The target was a bacterial protein containing a DUF4258 domain, and the sequence used may represent only one domain of it. The binding site spanned a helical region, the face of several strands and nearby loops, including the C-terminal tail.

Target sequence: MNIEFSRHALRRIKLYGISESDVKKIIAKSKKLNKGYNEIIEPVPNFKYPIKVVLTREDDYLTIITAYPLKRGLK

Starting nanobody sequence: QVQLQESGGGLVQPGGSLRLSCAASGRTSSVFADSWFRQAPGKEREFVAVANWEIDRTFYADSVQGRFTVSRDDAKNTVYLQMNSLKPEDTAVYYCAIEVLDDDGVIDQYWGQGTQVTVSS

Backbone model:
């Protein structure tokens, strides 16, 4: 799997103190990614709220669209 | 605090159309996303569509692409899901959700209570 961060995603994770490594770990724990649009919401150690990662998949390529903490994201 | 109410569900024949509405009340400035999900009996809730306002893009589940369209009336704080060419497998309770940037600078998520859509002969 090739992971590419959009410019927007890089700005967003920097704003919230989320590392690219944090995002990659969230993706690696995912069971299966659909073709096209995906949302992954996972608790991450040292973060108060779960982190939502939004990405698109095309074949073996993943594009990270955005990521941010989501206050009620595990419902 | 945001409250959401879906409406526009009902019984429709295959090939028919319905338009769902999701009216928001309360504080709705700085909306990040408006989403639609659905849950059929005995199944997990699944993604249908999202309008992501931070990047001005709309995404659809593969199963509804080309048949469903999301739109918004900002003056009414209402989001719509136009559903065309409906199939029996579209039968589900449809939920809207909204993500907003709260006064604390944190993105928070709110859900509606759902509206039933039944596609049957």
């Amino acid at each position: 799997m090739n992971i590419e961060f959009s410019r927007h995603a890089l700005r967003r994770i920097k704003l919230y103190g989320i590392s690219e490594s944090d995002v990659k770990k969230i993706i690696a724990k995912s069971k299966k990614l659909n073709k096209g649009y995906n949302e992954i919401i996972e608790p991450v150690p040292n973060f108060k709220y779960p982190i939502k990662v939004v990405l698109t998949r095309e074949d073996d390529y993943l594009t990270i669209i955005t990521a941010y903490p989501l206050k009620r994201g595990l419902k | 605090q945001v409250q959401l109410q879906e409406s526009g569900g009902g019984l429709v024949q295959p090939g028919g159309s319905l338009r769902l509405s999701c009216a928001a009340s309360g504080r709705t400035s700085s909306v990040f996303a408006d989403s639609w999900f659905r849950q059929a009996p005995g199944k997990e809730r699944e993604f249908v569509a999202v309008a992501n306002w931070e990047i001005d893009r709309t995404f659809y589940a593969d199963s509804v692409q080309g048949r469903f369209t999301v739109s918004r009336d900002d003056a009414k704080n209402t989001v719509y899901l136009q559903m065309n060419s409906l199939k029996p497998e579209d039968t589900a309770v449809y939920y809207c959700a909204i993500e907003v940037l709260d006064d604390d600078g944190v993105i928070d998520q709110y859900w509606g209570q759902g509206t039933q859509v039944t596609v049957s002969s």

Residues were numbered sequentially along each chain, without an antibody scheme. All structures and outcomes were model predictions, and none was tested experimentally.

## Variant 1

With tyrosine in place of the binder's Phe59 (CDR2) and proline in place of Asp102 (CDR3), the target was predicted to be held far more weakly. Tyr59 kept the packing against target Tyr37 and Thr56. Pro102 lost the salt bridge to target Lys71, although binder Asp104 took it over. These contacts did not explain so large a decline, and neither edit was kept.

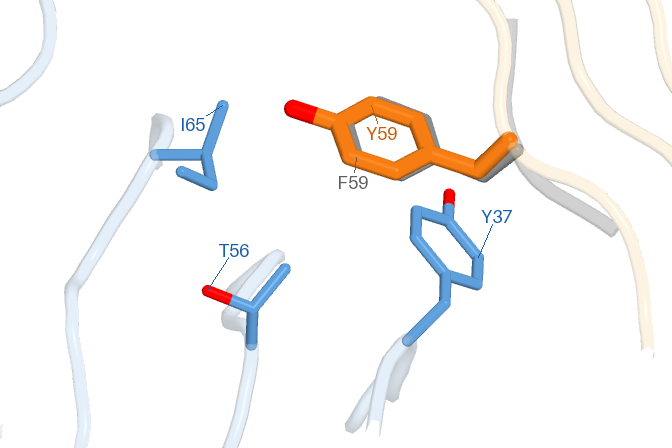
Tyrosine (orange) in place of binder Phe59 (gray), with target Tyr37, Thr56 and Ile65 (blue). In every panel, a dashed line is a polar contact in that particular model; the text follows the consensus of the predictions, so the two can differ.

## Variant 2

Glutamine in place of Val106 and phenylalanine in place of Tyr110, both in CDR3, shifted predicted binding very unfavorably. Val106 had rested against target Tyr49 and Lys71, and Tyr110 against target Arg72. The variant could not be placed reliably on the target, so the cause remained unclear. The starting design was retained.

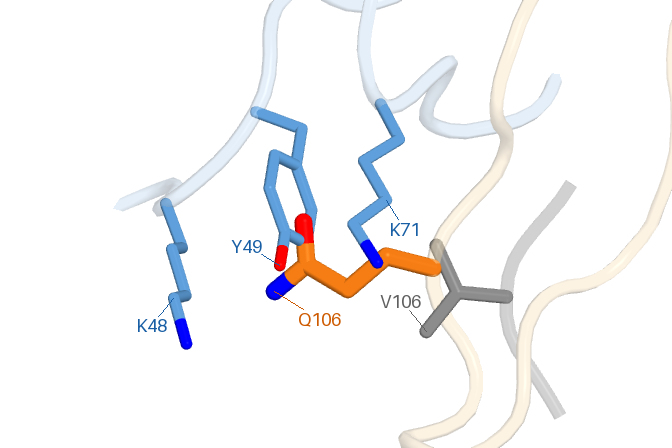
Glutamine in place of Val106, overlaid on the earlier pose, with target Lys48, Tyr49 and Lys71.

## Variant 3

Predicted affinity with phenylalanine in place of Asn52 (CDR2) improved over the starting design. The asparagine had only grazed target Thr66, whereas the ring packed against target Tyr37 and Val54, and binder Phe59 also reached target Ile65. A larger, less polar side chain probably suited this hydrophobic strand surface. This became the best design so far.

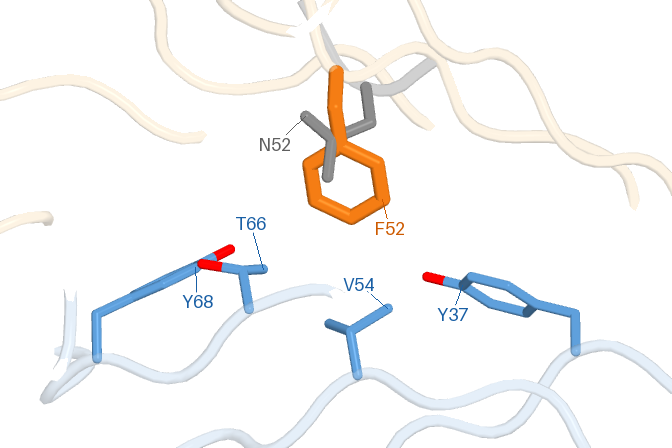
Phenylalanine in place of Asn52, with target Tyr37, Val54, Thr66 and Tyr68.

## Variant 4

Modelled binding after the introduction of leucine in place of Phe59 was reduced. Phenylalanine had covered target Tyr37, Thr56 and Ile65, but leucine reached only Tyr37, which binder Phe52 no longer packed against. The smaller side chain apparently could not span the patch, and it was discarded.

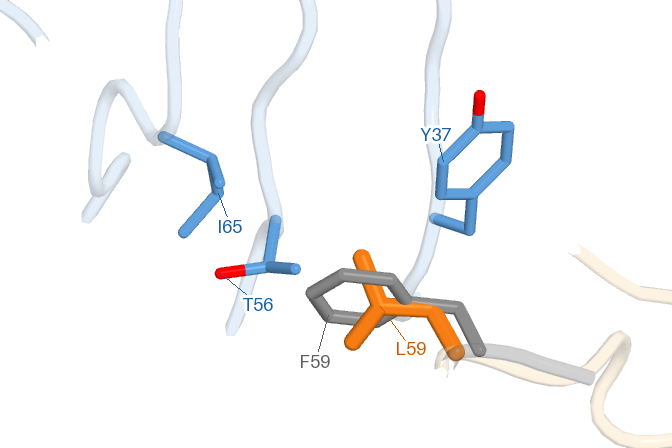
Leucine in place of Phe59, with target Tyr37, Thr56 and Ile65.

## Variant 5

The binder was altered by glutamate in place of Leu101 (CDR3), and its predicted grip stayed about as it was. Leucine had made no stable contact, while glutamate formed a salt bridge with target Arg12. The simultaneous loss of the bridge from binder Asp104 to target Lys71 may have offset this. The edit was not adopted.

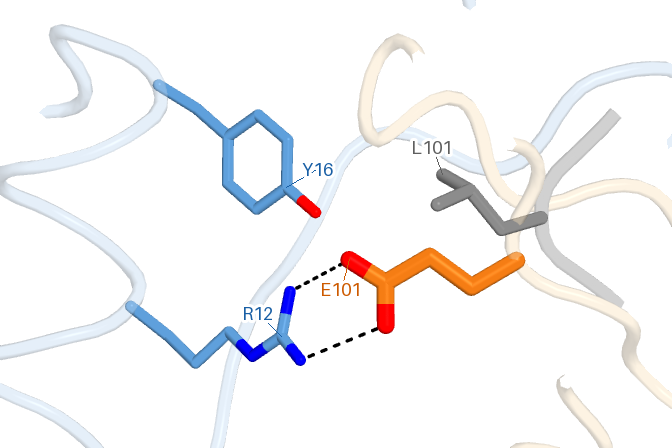
Glutamate in place of Leu101, with target Arg12 and Tyr16.

## Variant 6

In the model, leucine in place of Phe52 made little difference to binding. Leucine only brushed target Tyr37, Val54 and Ile65, where the ring had packed against the first two, but binder Glu54 regained an earlier hydrogen bond to target His8. Nonpolar bulk may therefore have mattered more here than aromaticity. Phe52 stayed.

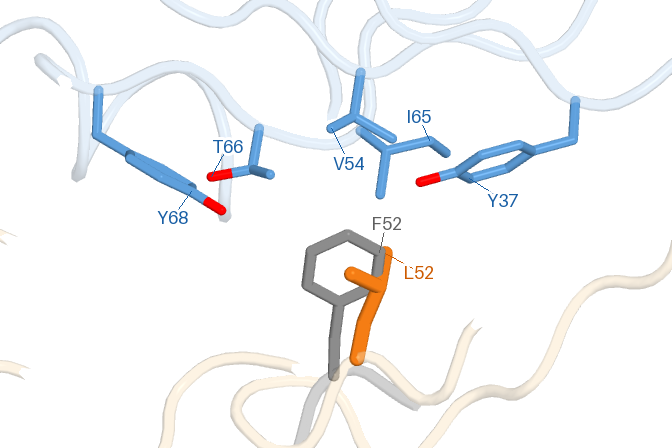
Leucine in place of Phe52, with target Tyr37, Val54, Ile65, Thr66 and Tyr68.

## Variant 7

With threonine in place of Val50 (CDR2) and leucine in place of Glu99 (CDR3), the target was expected to be held more weakly. Thr50 largely lost the packing on target Tyr37. Glu99 had formed a salt bridge to target Lys52 and a hydrogen bond to target Tyr68, neither of which a leucine side chain could supply. Either loss could have contributed, and both edits were dropped.

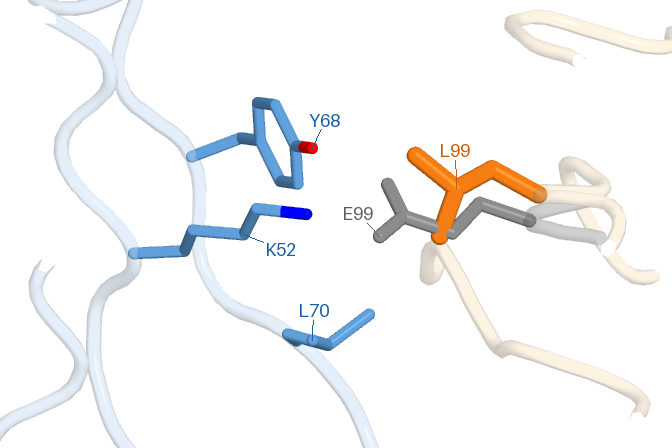
Leucine in place of Glu99, with target Lys52, Tyr68 and Leu70.

## Variant 8

Serine in place of Asp108 (CDR3) left predicted binding about level with the best design so far. Packing on target Lys71 faded and the salt bridge to target Arg72 disappeared, but binder Gln109 gained contacts with target Arg72 and Gly73. The acidic charge thus seemed dispensable. The edit was not kept.

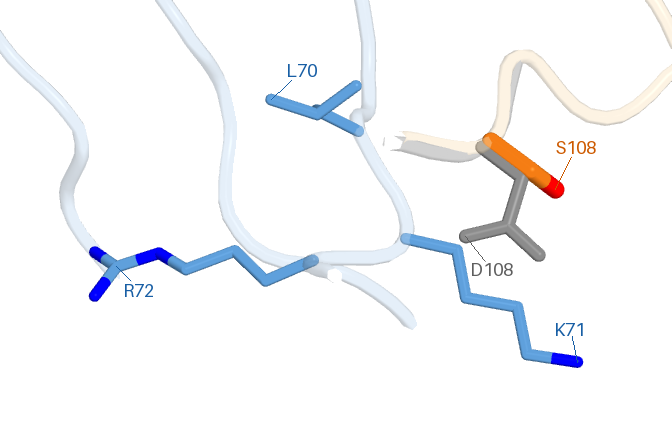
Serine in place of Asp108, with target Leu70, Lys71 and Arg72.

## Variant 9

Predicted affinity with tyrosine in place of Gln109 (CDR3) declined. Glutamine had packed on target Leu70 and shared a backbone hydrogen bond with target Lys71, whereas tyrosine contacted target Leu74 instead. The bulky ring probably disturbed the main-chain pairing with the tail. Gln109 was retained.

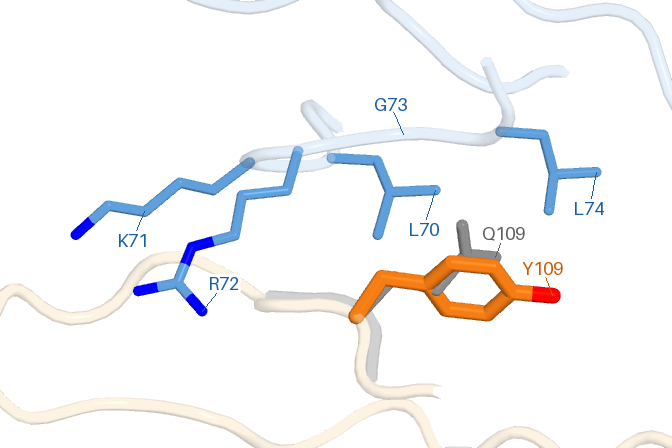
Tyrosine in place of Gln109, with target Leu70, Lys71, Arg72, Gly73 and Leu74.

## Variant 10

Modelled binding after the introduction of methionine in place of Glu54 (CDR2) and phenylalanine in place of Val106 was essentially unchanged. Met54 gave up the packing on target His8 and the salt bridge to target Arg12. Phe106 extended valine's contact with target Tyr49 to include Tyr16 and Pro69. A loss and a gain may have cancelled, and neither edit was adopted.

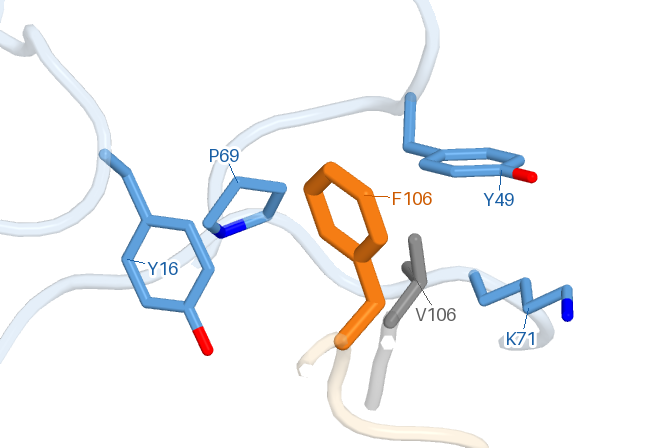
Phenylalanine in place of Val106, with target Tyr16, Tyr49, Pro69 and Lys71.

## Variant 11

The binder was altered by tyrosine in place of Phe32 (CDR1) and glutamine in place of Val106, and its predicted grip tightened. Phe32 had packed only on target Arg12. Tyr32 also packed on target His8, Thr66 and Tyr68, and its hydroxyl allowed hydrogen bonds to His8 and Thr66. Gln106 stayed against target Tyr49 and added a hydrogen bond to the backbone of target Pro69.

Both edits plausibly satisfied polar groups while preserving packing, but their shares could not be separated. Glutamine at 106, also present in variant 2, was evidently tolerated in this setting. Both edits were carried forward.

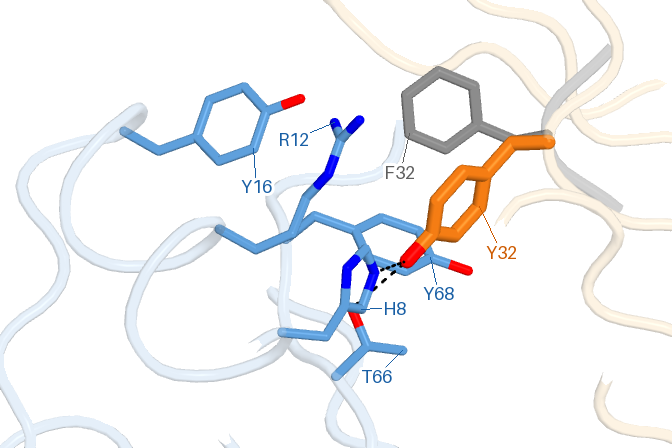
Tyrosine in place of Phe32, with target His8, Arg12, Tyr16, Thr66 and Tyr68.

## Variant 12

In the model, proline in place of Trp53 (CDR2) together with glutamate in place of Leu101 was a gain for binding. Neither residue at 53 made a stable target contact. Glu101 turned a marginal approach to target Arg12 into a salt bridge, and binder Gln109 gained contacts with target Arg72 and Gly73, although Gln106 lost its hydrogen bond to Pro69.

Glu101 alone had been neutral in variant 5, so the gain may have depended on proline shaping CDR2 or on the edits adopted since. This became the best design so far.

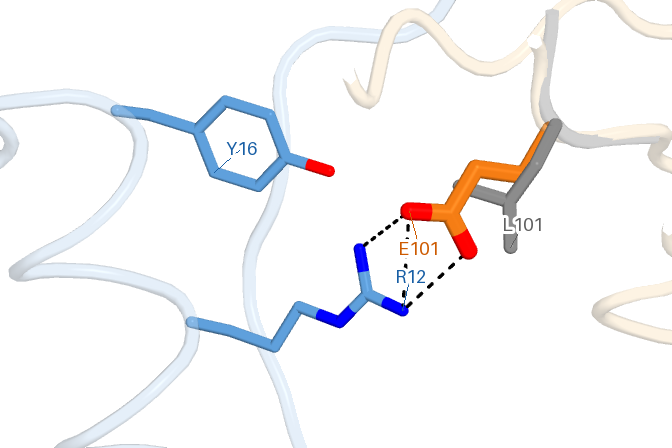
Glutamate in place of Leu101, with target Arg12 and Tyr16.

## Variant 13

With phenylalanine in place of Ile107 (CDR3), the target was predicted to be held more weakly. The ring kept isoleucine's packing on target Tyr68 and its backbone hydrogen bond to target Lys71, and additionally reached target Tyr16, Pro69 and Leu70. However, binder Gly105 lost its hydrogen bond to Tyr16, and binder Asp108 its packing on Lys71. The extra bulk may have displaced its neighbors, and the edit was rejected.

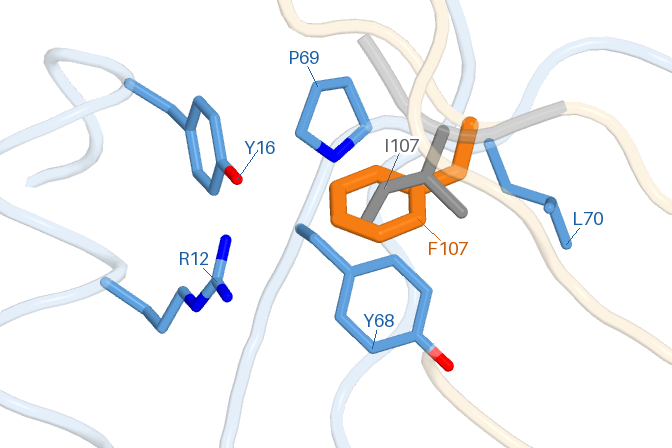
Phenylalanine in place of Ile107, with target Arg12, Tyr16, Tyr68, Pro69 and Leu70.

## Variant 14

Glutamine in place of Glu54 and glutamate in place of Ile107 shifted predicted binding very unfavorably. Gln54 hydrogen-bonded to target His8 but lacked the charge for salt bridges to target Arg11 and Arg12. Glu107 lost both the packing on target Tyr68 and the backbone pairing with target Lys71. The binder moved, and its Tyr32 lost its hydrogen bonds. A charge probably suited position 107 poorly, although that edit was not tested alone. Neither edit was kept.

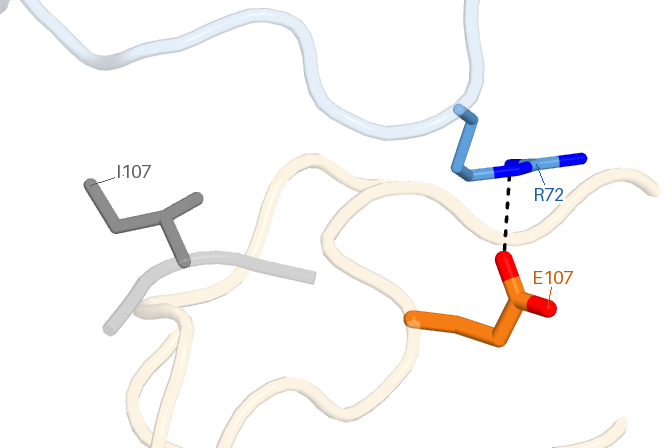
Glutamate in place of Ile107, with the earlier binder overlaid on the new pose and target Arg72 drawn.

## Variant 15

Predicted affinity with isoleucine in place of Glu99 fell far below that of the best design so far. Isoleucine packed on target Val54 and Tyr68 but forfeited the salt bridge to target Lys52 and the hydrogen bond to Tyr68, and the binder changed position. Consistent with variant 7, this suggested that the carboxylate anchored the complex. Glu99 was retained.

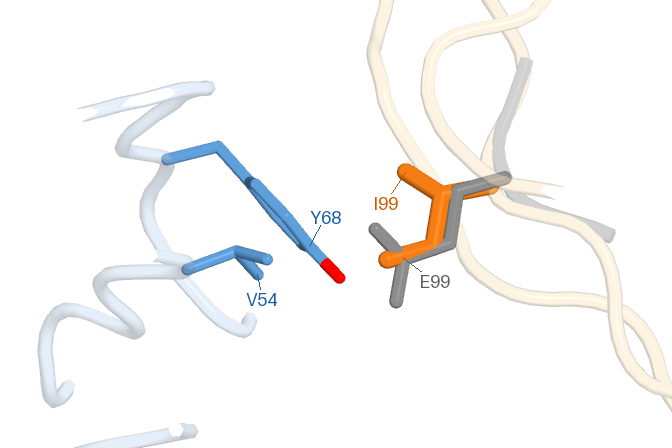
Isoleucine in place of Glu99, with the earlier binder overlaid on the new pose and target Val54 and Tyr68 drawn.

## Variant 16

Modelled binding after the introduction of tyrosine in place of Phe52 and tyrosine in place of Asp108 was essentially unchanged. Tyr52 kept the contact with target Val54 and added packing and a hydrogen bond with target Tyr37. Tyr108 stayed on target Lys71 and reached target Leu74. Binder Gln109 lost its hydrogen bonds to target Gly73, possibly offsetting these additions. Neither edit was adopted.

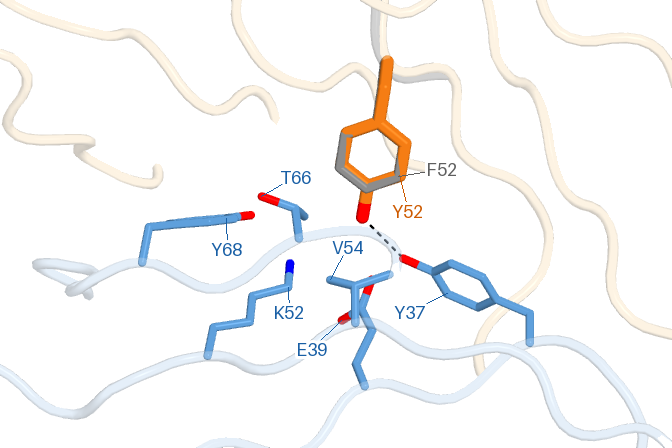
Tyrosine in place of Phe52, with target Tyr37, Glu39, Lys52, Val54, Thr66 and Tyr68.

## Final design and target preferences

Variant 12 was the overall best, differing from the start by Tyr32, Phe52, Pro53, Glu101 and Gln106. It was predicted to bind far better than the starting design, with a confidently modelled interface.

Final sequence: QVQLQESGGGLVQPGGSLRLSCAASGRTSSVYADSWFRQAPGKEREFVAVAFPEIDRTFYADSVQGRFTVSRDDAKNTVYLQMNSLKPEDTAVYYCAIEVEDDDGQIDQYWGQGTQVTVSS

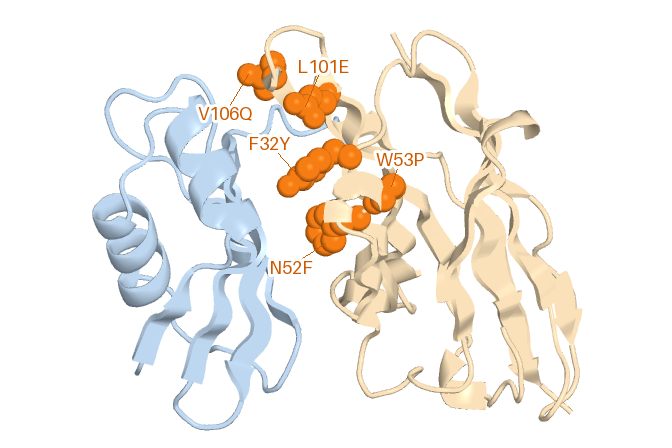
The final complex, with the target pale blue, the binder pale orange and side chains differing from the start as orange spheres.

On the target's strands, the predictions favored hydrophobic cover of Tyr37, Val54, Thr56 and Ile65, supplied by binder Phe47, Val50, Phe52 and Phe59. Position 52 accepted several large, mostly nonpolar side chains. They also favored glutamate at binder position 99, facing target Lys52 and Tyr68.

At the target's helix, the favored design placed binder Tyr32 against His8 and nearby Thr66, and binder Glu54 and Glu101 by the arginines, although none of these was shown to help on its own. Along the target's tail, the predictions favored backbone pairing through binder Ile107 and Gln109, while position 108 was permissive.

The predictions disfavored a hydrophobic residue at binder position 99, a smaller side chain at 59, an aromatic ring at 107 or 109 and, less certainly, a charge at 107. Added contacts were often accompanied by losses nearby and did not by themselves ensure better predicted binding.